# Pairing a minibinder with a sensor histidine kinase

How does a small protein grip a surface made of both strand and helix? The site on this target, a sensor histidine kinase from Actinomycetes, mixes polar backbone groups, oily side chains and charges. A binder has to fit that surface while replacing the hydrogen bonds that buried polar groups would otherwise make with water.

Target sequence: MADSGLDVTLTGEVPRDAGPAVQRAAYRTVQEALTNVRKHAPGSTVEVAFRRCGSAVEVTVANTVGLHPALGLPSARHGLIGLRERAEQLGGALSHGPTPDGGYLLHVRLPLHRAVHGP

Starting minibinder, 63 residues: PFTFRFKSADAVLYYLKYPKIVENFSFKEIDELEEKLIKKNPKFKSPIREAFFFIKKAKRLRQ

Computed backbone of the complex, before any changes:
């Protein structure tokens, strides 16, 4: 089952000192984001970025407008609920929203080492 | 930081799971591994074979 027509640019990497749960959450973030883009914005361009910010990694997935806007679709929001829960369990956070050019931005921040205390 | 370009979501996800293969194997080495897998199991059609194909394409677009 080939996914043709999705152009993805990947920058950076999950830091190697991130714990296994953080590495998995980062992977799941990209997996869910790309699944949503593939279903709801075919033909769009996607940028995936990992950036270390202090003791955290930031995962950013942004897509341009495709054949159909990804914005506001129910199934995209359902997946984001699960991602947010996982990020918060690790002491992180998830934000998301439409971009001015009709695309969509997903941003997840994950502490590199699991916080012992919640919020 | 490295920037890579991919033409499918599956290739990106395979790279994120196995970055050492994409970064360290030449296209010739990937082709040889693929041939070995097919020869050992002529009905080899697992997602791994498809993912190797996408990794090979992604490595060509790395530059």
């Amino acid at each position: 089952m080939a996914d043709s027509g999705l152009d993805v640019t990947l920058t950076g990497e999950v830091p190697r000192d991130a714990g296994p749960a953080v590495q998995r959450a980062a992977y799941r973030t990209v997996q869910e984001a790309l699944t949503n883009v593939r279903k709801h914005a075919p033909g769009s361009t996607v940028e995936v970025a990992f950036r270390r910010c202090g003791s955290a990694v930031e995962v950013t997935v942004a897509n341009t407008v495709g054949l159909h806007p990804a914005l506001g679709l129910p199934s995209a929001r359902h997946g984001l609920i699960g991602l947010r829960e996982r990020a918060e369990q690790l002491g992180g956070a998830l934000s998301h929203g439409p971009t001015p050019d009709g695309g969509y931005l997903l941003h997840v921040r994950l502490p590199l080492h699991r916080a012992v205390h919640g919020p | 930081p490295f920037t890579f370009r991919f033409k499918s979501a599956d290739a990106v996800l395979y790279y994120l799971k196995y970055p050492k293969i994409v970064e360290n194997f030449s296209f010739k080495e990937i082709d040889e591994l693929e041939e070995k897998l097919i020869k050992k199991n002529p009905k080899f059609k697992s997602p791994i074979r498809e993912a190797f194909f996408f990794i090979k394409k992604a490595k060509r677009l790395r530059q």

The structures and outcomes here are computed rather than measured, so any effect on binding may be mistaken.

Initially, the binder's strand pairs with the target strand around Val8 and Leu10, and its first helix lies against the target helix bearing Tyr27, Val30, Gln31, Leu34 and Arg38. Every change is in the binder. Each mutant is built from and compared with the incumbent, the best design so far, and only improvements carry forward.

## The paired strand and nearby helices

What happens on changing phenylalanine 2 to tryptophan and arginine 5 to histidine? Phe2 shares a backbone hydrogen bond with target Gly12, and Arg5 forms a salt bridge with target Asp7.

Result: The pair is predicted to be harmless but no help. Trp2 keeps the backbone bond, while His5 trades the bridge for packing and hydrogen bonding with target Thr9, perhaps an even exchange. Binder Glu23 also approaches the like-charged target Glu13.

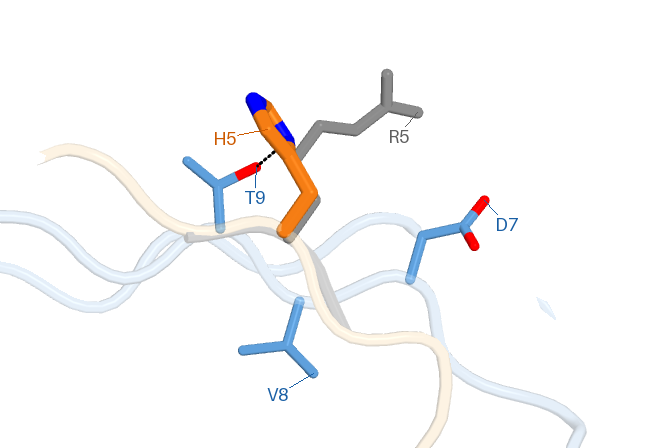
Arginine 5 to histidine, with the old side chain gray, the new one orange, and target Asp7, Val8 and Thr9 blue. In every panel, a dashed line is a polar contact in that particular model; the text goes by what most predictions agree on, which may be fewer bonds.

What about arginine 5 to asparagine alone, again replacing the partner of target Asp7?

Result: The change is computed to be neutral. Asn5 hydrogen bonds to target Thr9, which suggests that an uncharged polar contact can stand in for the salt bridge.

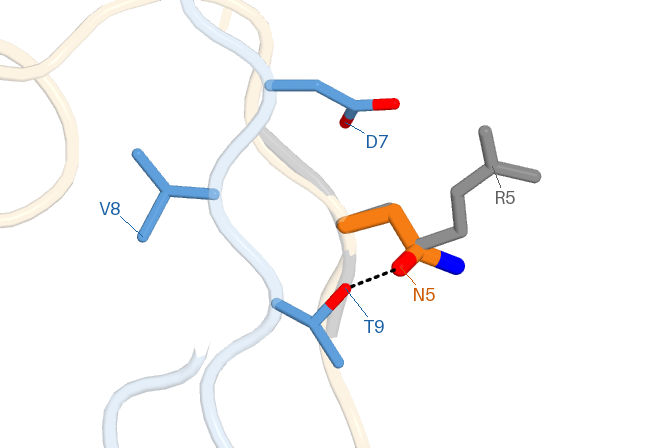
Arginine 5 to asparagine, beside target Asp7, Val8 and Thr9.

Lys20, in the binder's second helix, has no lasting contact with the target. How does lysine 20 to tyrosine fare?

Result: Predicted binding hardly moves. Tyr20 finds no steady partner either, which probably explains why, although binder Glu23 again nears target Glu13.

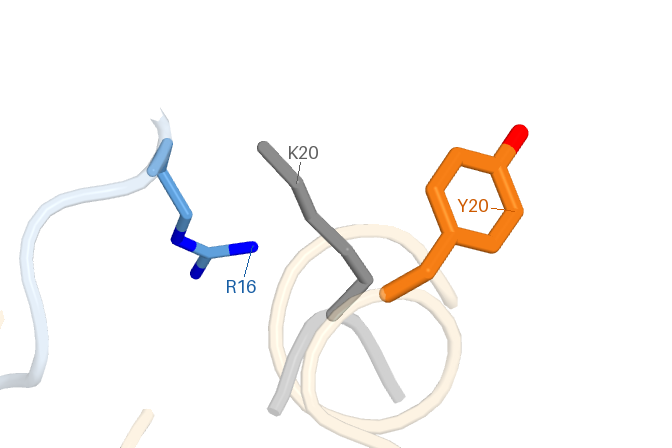
Lysine 20 to tyrosine, with target Arg16.

Binder Phe4 bonds backbone to backbone with target Leu10. What follows from phenylalanine 4 to asparagine?

Result: There is a predicted loss, and the mutant cannot be placed reliably on the target. Asparagine offers the same backbone groups, so the ring may matter for holding the binder's strand in shape.

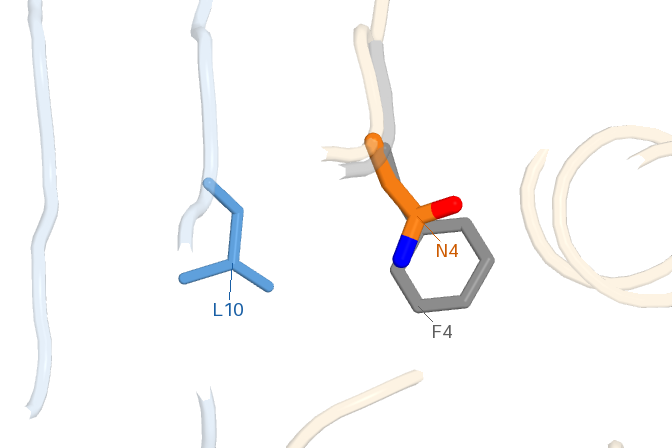
Phenylalanine 4 to asparagine, beside target Leu10.

In the binder's first helix, Tyr15 rests against target Leu10. What does tyrosine 15 to aspartate do?

Result: It is computed to be unfavorable, and the bound arrangement becomes uncertain. A short, charged side chain is probably a poor substitute for a ring covering an oily leucine.

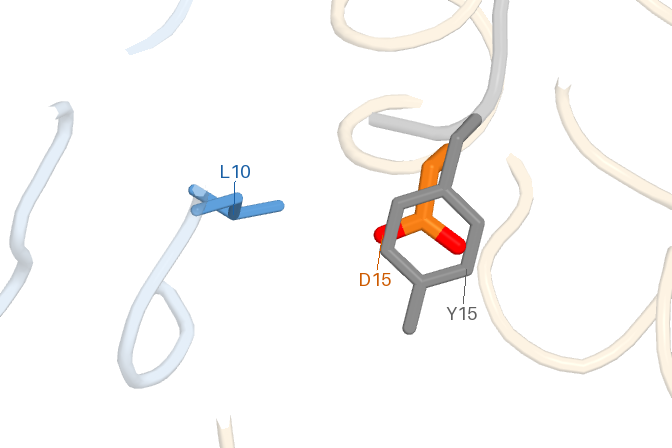
Tyrosine 15 to aspartate, beside target Leu10.

Neither Lys20 nor Glu50 of the binder touches the target consistently. What comes of lysine 20 to arginine with glutamate 50 to aspartate?

Result: No gain or loss is predicted. Both changes preserve charge, and neither adds a steady contact of its own. Binder Leu13 slips off target Leu34 and binder Glu23 approaches target Glu13, apparently at little net cost.

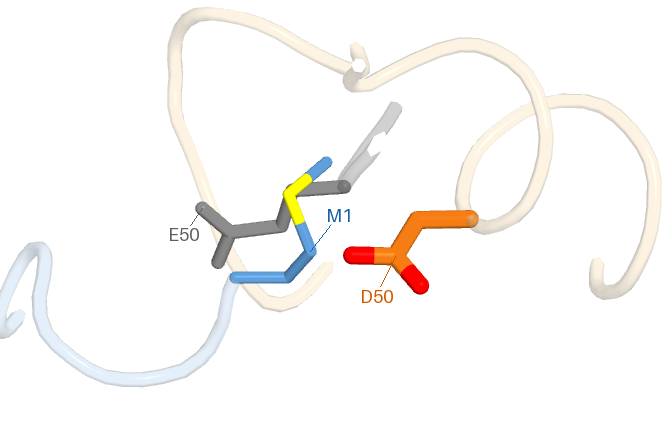
Glutamate 50 to aspartate, with target Met1 and the old binder overlaid on the new pose.

On the binder's strand, Thr3 hydrogen bonds to target Thr11. How does threonine 3 to arginine compare?

Result: The mutant is computed to be about level with the incumbent. Its placement is unreliable, however, so contacts cannot explain the tolerance.

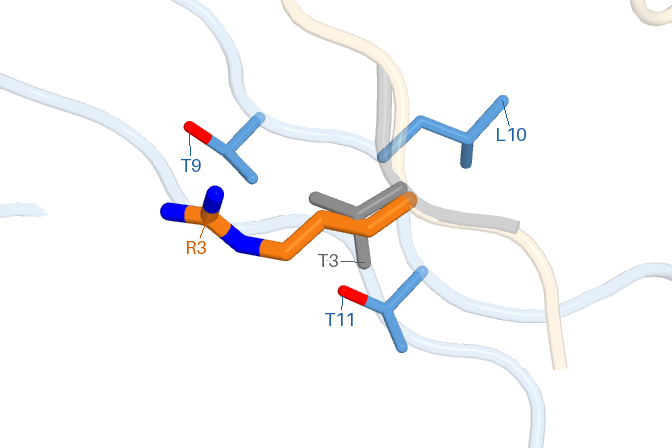
Threonine 3 to arginine, beside target Thr9, Leu10 and Thr11.

Binder Asp10 forms a salt bridge with target Arg38. What is the effect of aspartate 10 to proline?

Result: It is predicted to be harmless, though the modelled arrangement is doubtful. Proline is often tolerated in a helix's first turn, which may apply here. The starting design remains the incumbent.

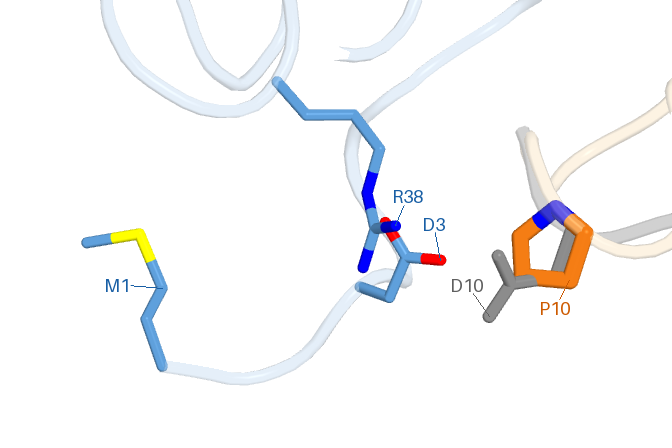
Aspartate 10 to proline, with target Met1, Asp3 and Arg38.

## The binder's body and the shared strand edge

Pro47 sits in the binder's fourth helix, without a steady target contact. What happens with proline 47 to valine?

Result: The predicted gain is large, and this mutant becomes the incumbent. Val47 has no steady target contact either, but binder Glu23 now lies against target Arg16. Proline lacks the backbone hydrogen that helices use for bonding, so valine may steady the fold and reposition distant residues. The contacts alone do not account for so large an effect.

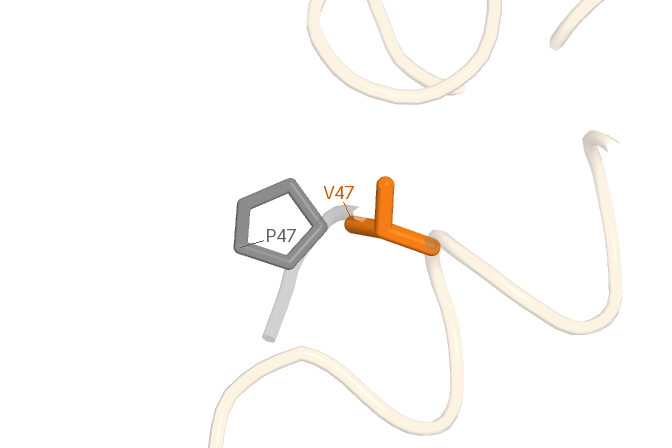
Proline 47 to valine, with the old binder overlaid on the new pose and no target residue near enough to draw.

In this incumbent, Arg5 only grazes target Val8 and Thr9, while Tyr14 has no regular target partner. What do arginine 5 to asparagine and tyrosine 14 to phenylalanine do together?

Result: They are predicted to be helpful, and both join Val47 in the new incumbent. Asn5 hydrogen bonds to target Thr9, Phe14 stays out of steady contact, and binder Leu16 now reaches target Leu10. Asn5 was neutral earlier but now has no salt bridge to replace. The benefit could come from it, from Phe14 or from both.

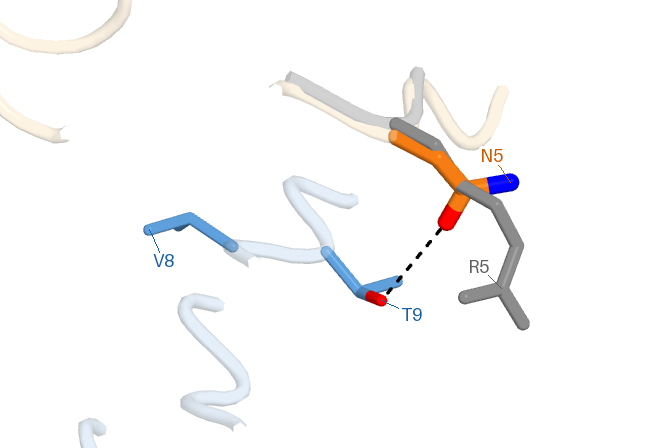
Arginine 5 to asparagine, beside target Val8 and Thr9.

## The hydrophobic patch and its rim

Binder Phe6 pairs with the backbone of target Val8 and leans on target Leu10, while binder Leu13 nestles among target Tyr27, Val30, Gln31 and Leu34. How do phenylalanine 6 to leucine and leucine 13 to arginine fare?

Result: The pair brings a large predicted loss. Leu6 keeps the old contacts, but Arg13 retains only target Gln31. Binder Asp10 and Lys17 also part from target Arg38 and Tyr27, respectively. A charge probably suits this oily patch poorly, but this mutant cannot separate the two changes.

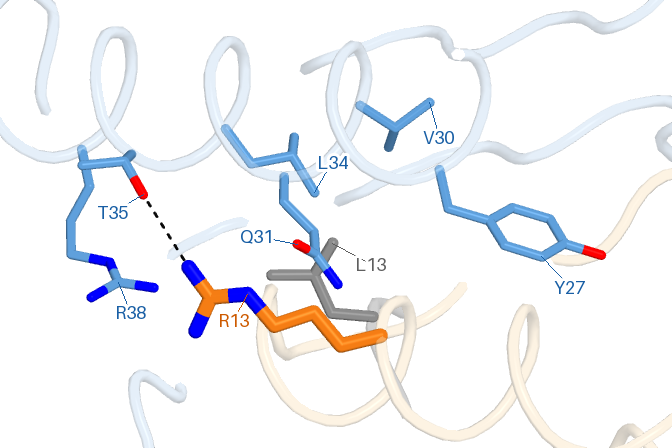
Leucine 13 to arginine, with target Tyr27, Val30, Gln31, Leu34, Thr35 and Arg38.

Lys7, in the loop after the binder's strand, just brushes target Gly5, Leu6 and Asp7. What does lysine 7 to histidine bring?

Result: The computed outcome is a tie, so Lys7 stays. His7 makes a backbone hydrogen bond with target Leu6 and also hydrogen bonds to target Asp7. These bonds may merely replace ones to water.

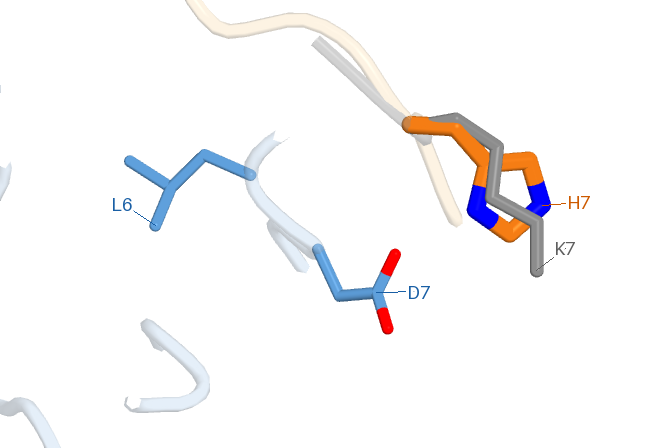
Lysine 7 to histidine, beside target Leu6 and Asp7.

What about phenylalanine 6 to leucine by itself, at the position that bonds to target Val8 and covers target Leu10?

Result: It is computed to be strongly unfavorable, with no dependable bound arrangement. The broad, flat ring probably supplies packing that leucine cannot. Since this change suffices for a large loss, the cost of Arg13 in the earlier pair remains unknown.

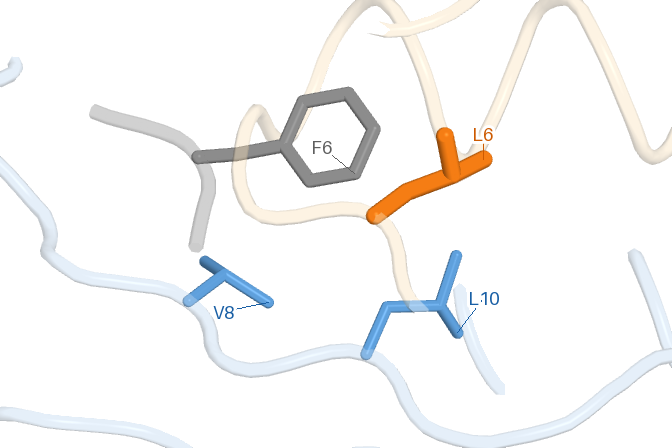
Phenylalanine 6 to leucine, with target Val8 and Leu10 and the mutant overlaid on the earlier design's pose.

The incumbent's Glu23 forms a salt bridge with target Arg16, while its loop residue Asn41 makes no lasting target contact. What follows from glutamate 23 to alanine plus asparagine 41 to leucine?

Result: Together they are predicted to be harmful. Ala23 scarcely reaches target Arg16, Leu41 gains no steady partner, and binder Leu16 leaves target Leu10. The missing bridge is a plausible cause, though the loop change may contribute.

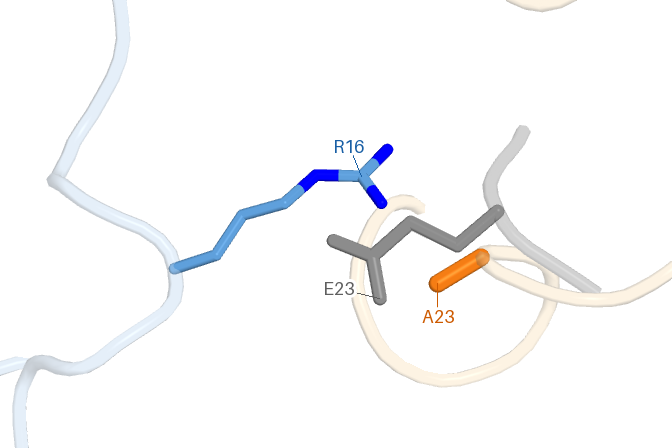
Glutamate 23 to alanine, beside target Arg16.

Binder Ser8 skims target Ser4 and Leu6, and binder Val12 fits against target Val8 and Leu34. How does a mutant with serine 8 to tryptophan and valine 12 to methionine compare?

Result: A large loss is predicted, and the binder's position is unresolved. Both replacements are bulkier and may crowd the junction of strand and helix, but neither can be singled out.

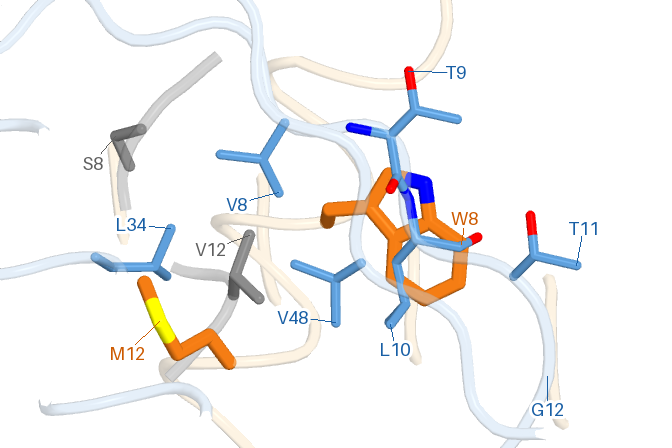
Valine 12 to methionine and serine 8 to tryptophan, overlaid on the earlier design's pose, with target residues including Val8, Leu10 and Leu34.

Binder Leu16 sits in a pocket formed by target Leu10, Tyr27, Val30 and Phe50. What does leucine 16 to tyrosine do there?

Result: The change is predicted to be very harmful. Tyr16 touches the same residues, and binder Phe2 gains contact with target Glu13. However, binder Leu13 loses target Tyr27 and Val30, and binder Lys17 also loses Tyr27. The larger ring may prop the helix away from the target.

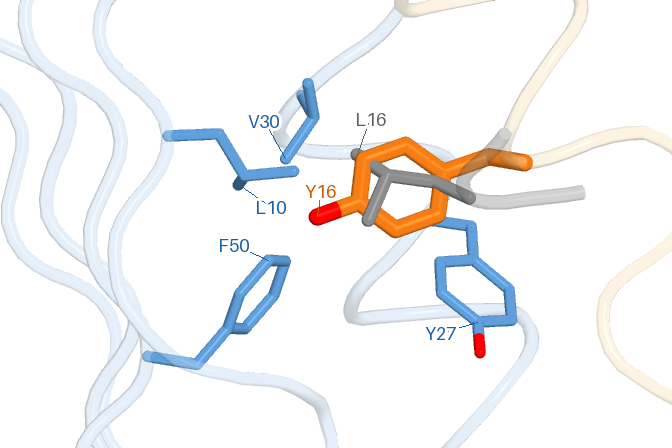
Leucine 16 to tyrosine, among target Leu10, Tyr27, Val30 and Phe50.

The incumbent's Phe4 pairs with the backbone of target Leu10, and its Arg62 forms a salt bridge with target Glu13. What comes of phenylalanine 4 to isoleucine with arginine 62 to lysine?

Result: The combination is computed to be highly unfavorable. Ile4 keeps the backbone bond and presses against target Leu10, which binder Leu16 no longer touches. Lys62 keeps the charge but loses the bridge. The missing ring, the missing bridge or both may be responsible.

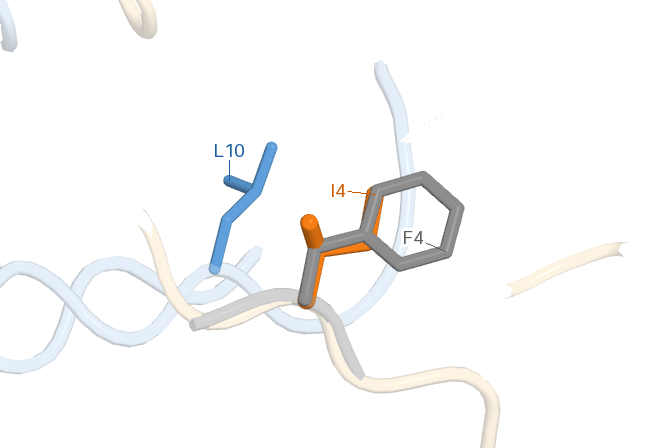
Phenylalanine 4 to isoleucine, beside target Leu10.

Binder Lys7 makes only glancing contact with target Gly5, Leu6 and Asp7. How does lysine 7 to tyrosine fare?

Result: It gives a large predicted loss. Tyr7 forms a hydrogen bond involving backbone with target Arg38, which loses its salt bridge to binder Asp10. Histidine was tolerated, so the larger ring may shift this loop. The lost bridge is an incomplete explanation, because replacing Asp10 was harmless in the starting design.

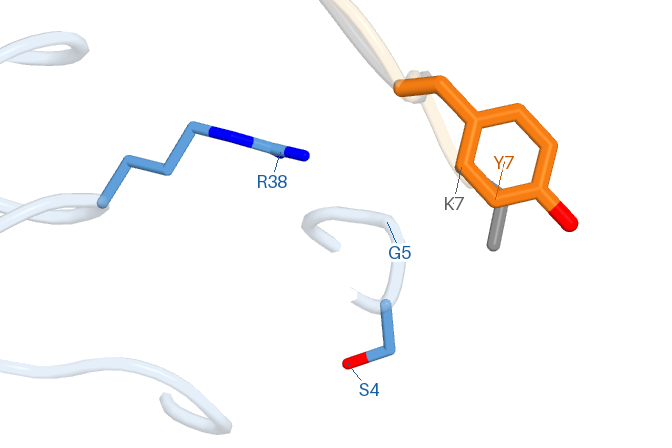
Lysine 7 to tyrosine, with target Ser4, Gly5 and Arg38 and the old binder overlaid on the new pose.

## The whole interface

The best design carries arginine 5 to asparagine, tyrosine 14 to phenylalanine and proline 47 to valine. It shows a large predicted gain over the start, and its interface is modelled with confidence.

Final sequence: PFTFNFKSADAVLFYLKYPKIVENFSFKEIDELEEKLIKKNPKFKSVIREAFFFIKKAKRLRQ

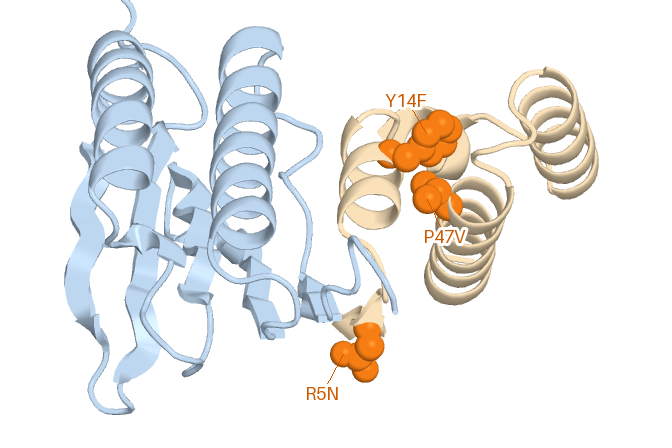
The final complex, with the target pale blue, the binder pale orange and side chains that differ from the start as orange spheres.

The predictions favor a binder strand whose residues 2, 4 and 6 pair with the backbone of target Gly12, Leu10 and Val8, with phenylalanine at binder positions 4 and 6. Position 5 accepts several polar side chains. Alongside, binder Ala9, Val12, Leu13, Tyr15 and Leu16 should provide closely fitted, largely nonpolar cover for target Val8, Leu10, Tyr27, Val30, Leu34 and Phe50.

At the rim, the favored design pairs binder Asp10, Glu23 and Arg62 with target Arg38, Arg16 and Glu13, though none of these bridges is shown to be essential alone. Away from the interface, valine is strongly preferred to proline at helical position 47.

The predictions argue against removing the binder's rings at 4, 6 or 15, and against tyrosine at 7 or 16. Less certainly, because they come from paired changes, they also discourage a charge at 13 and extra bulk at 8 and 12.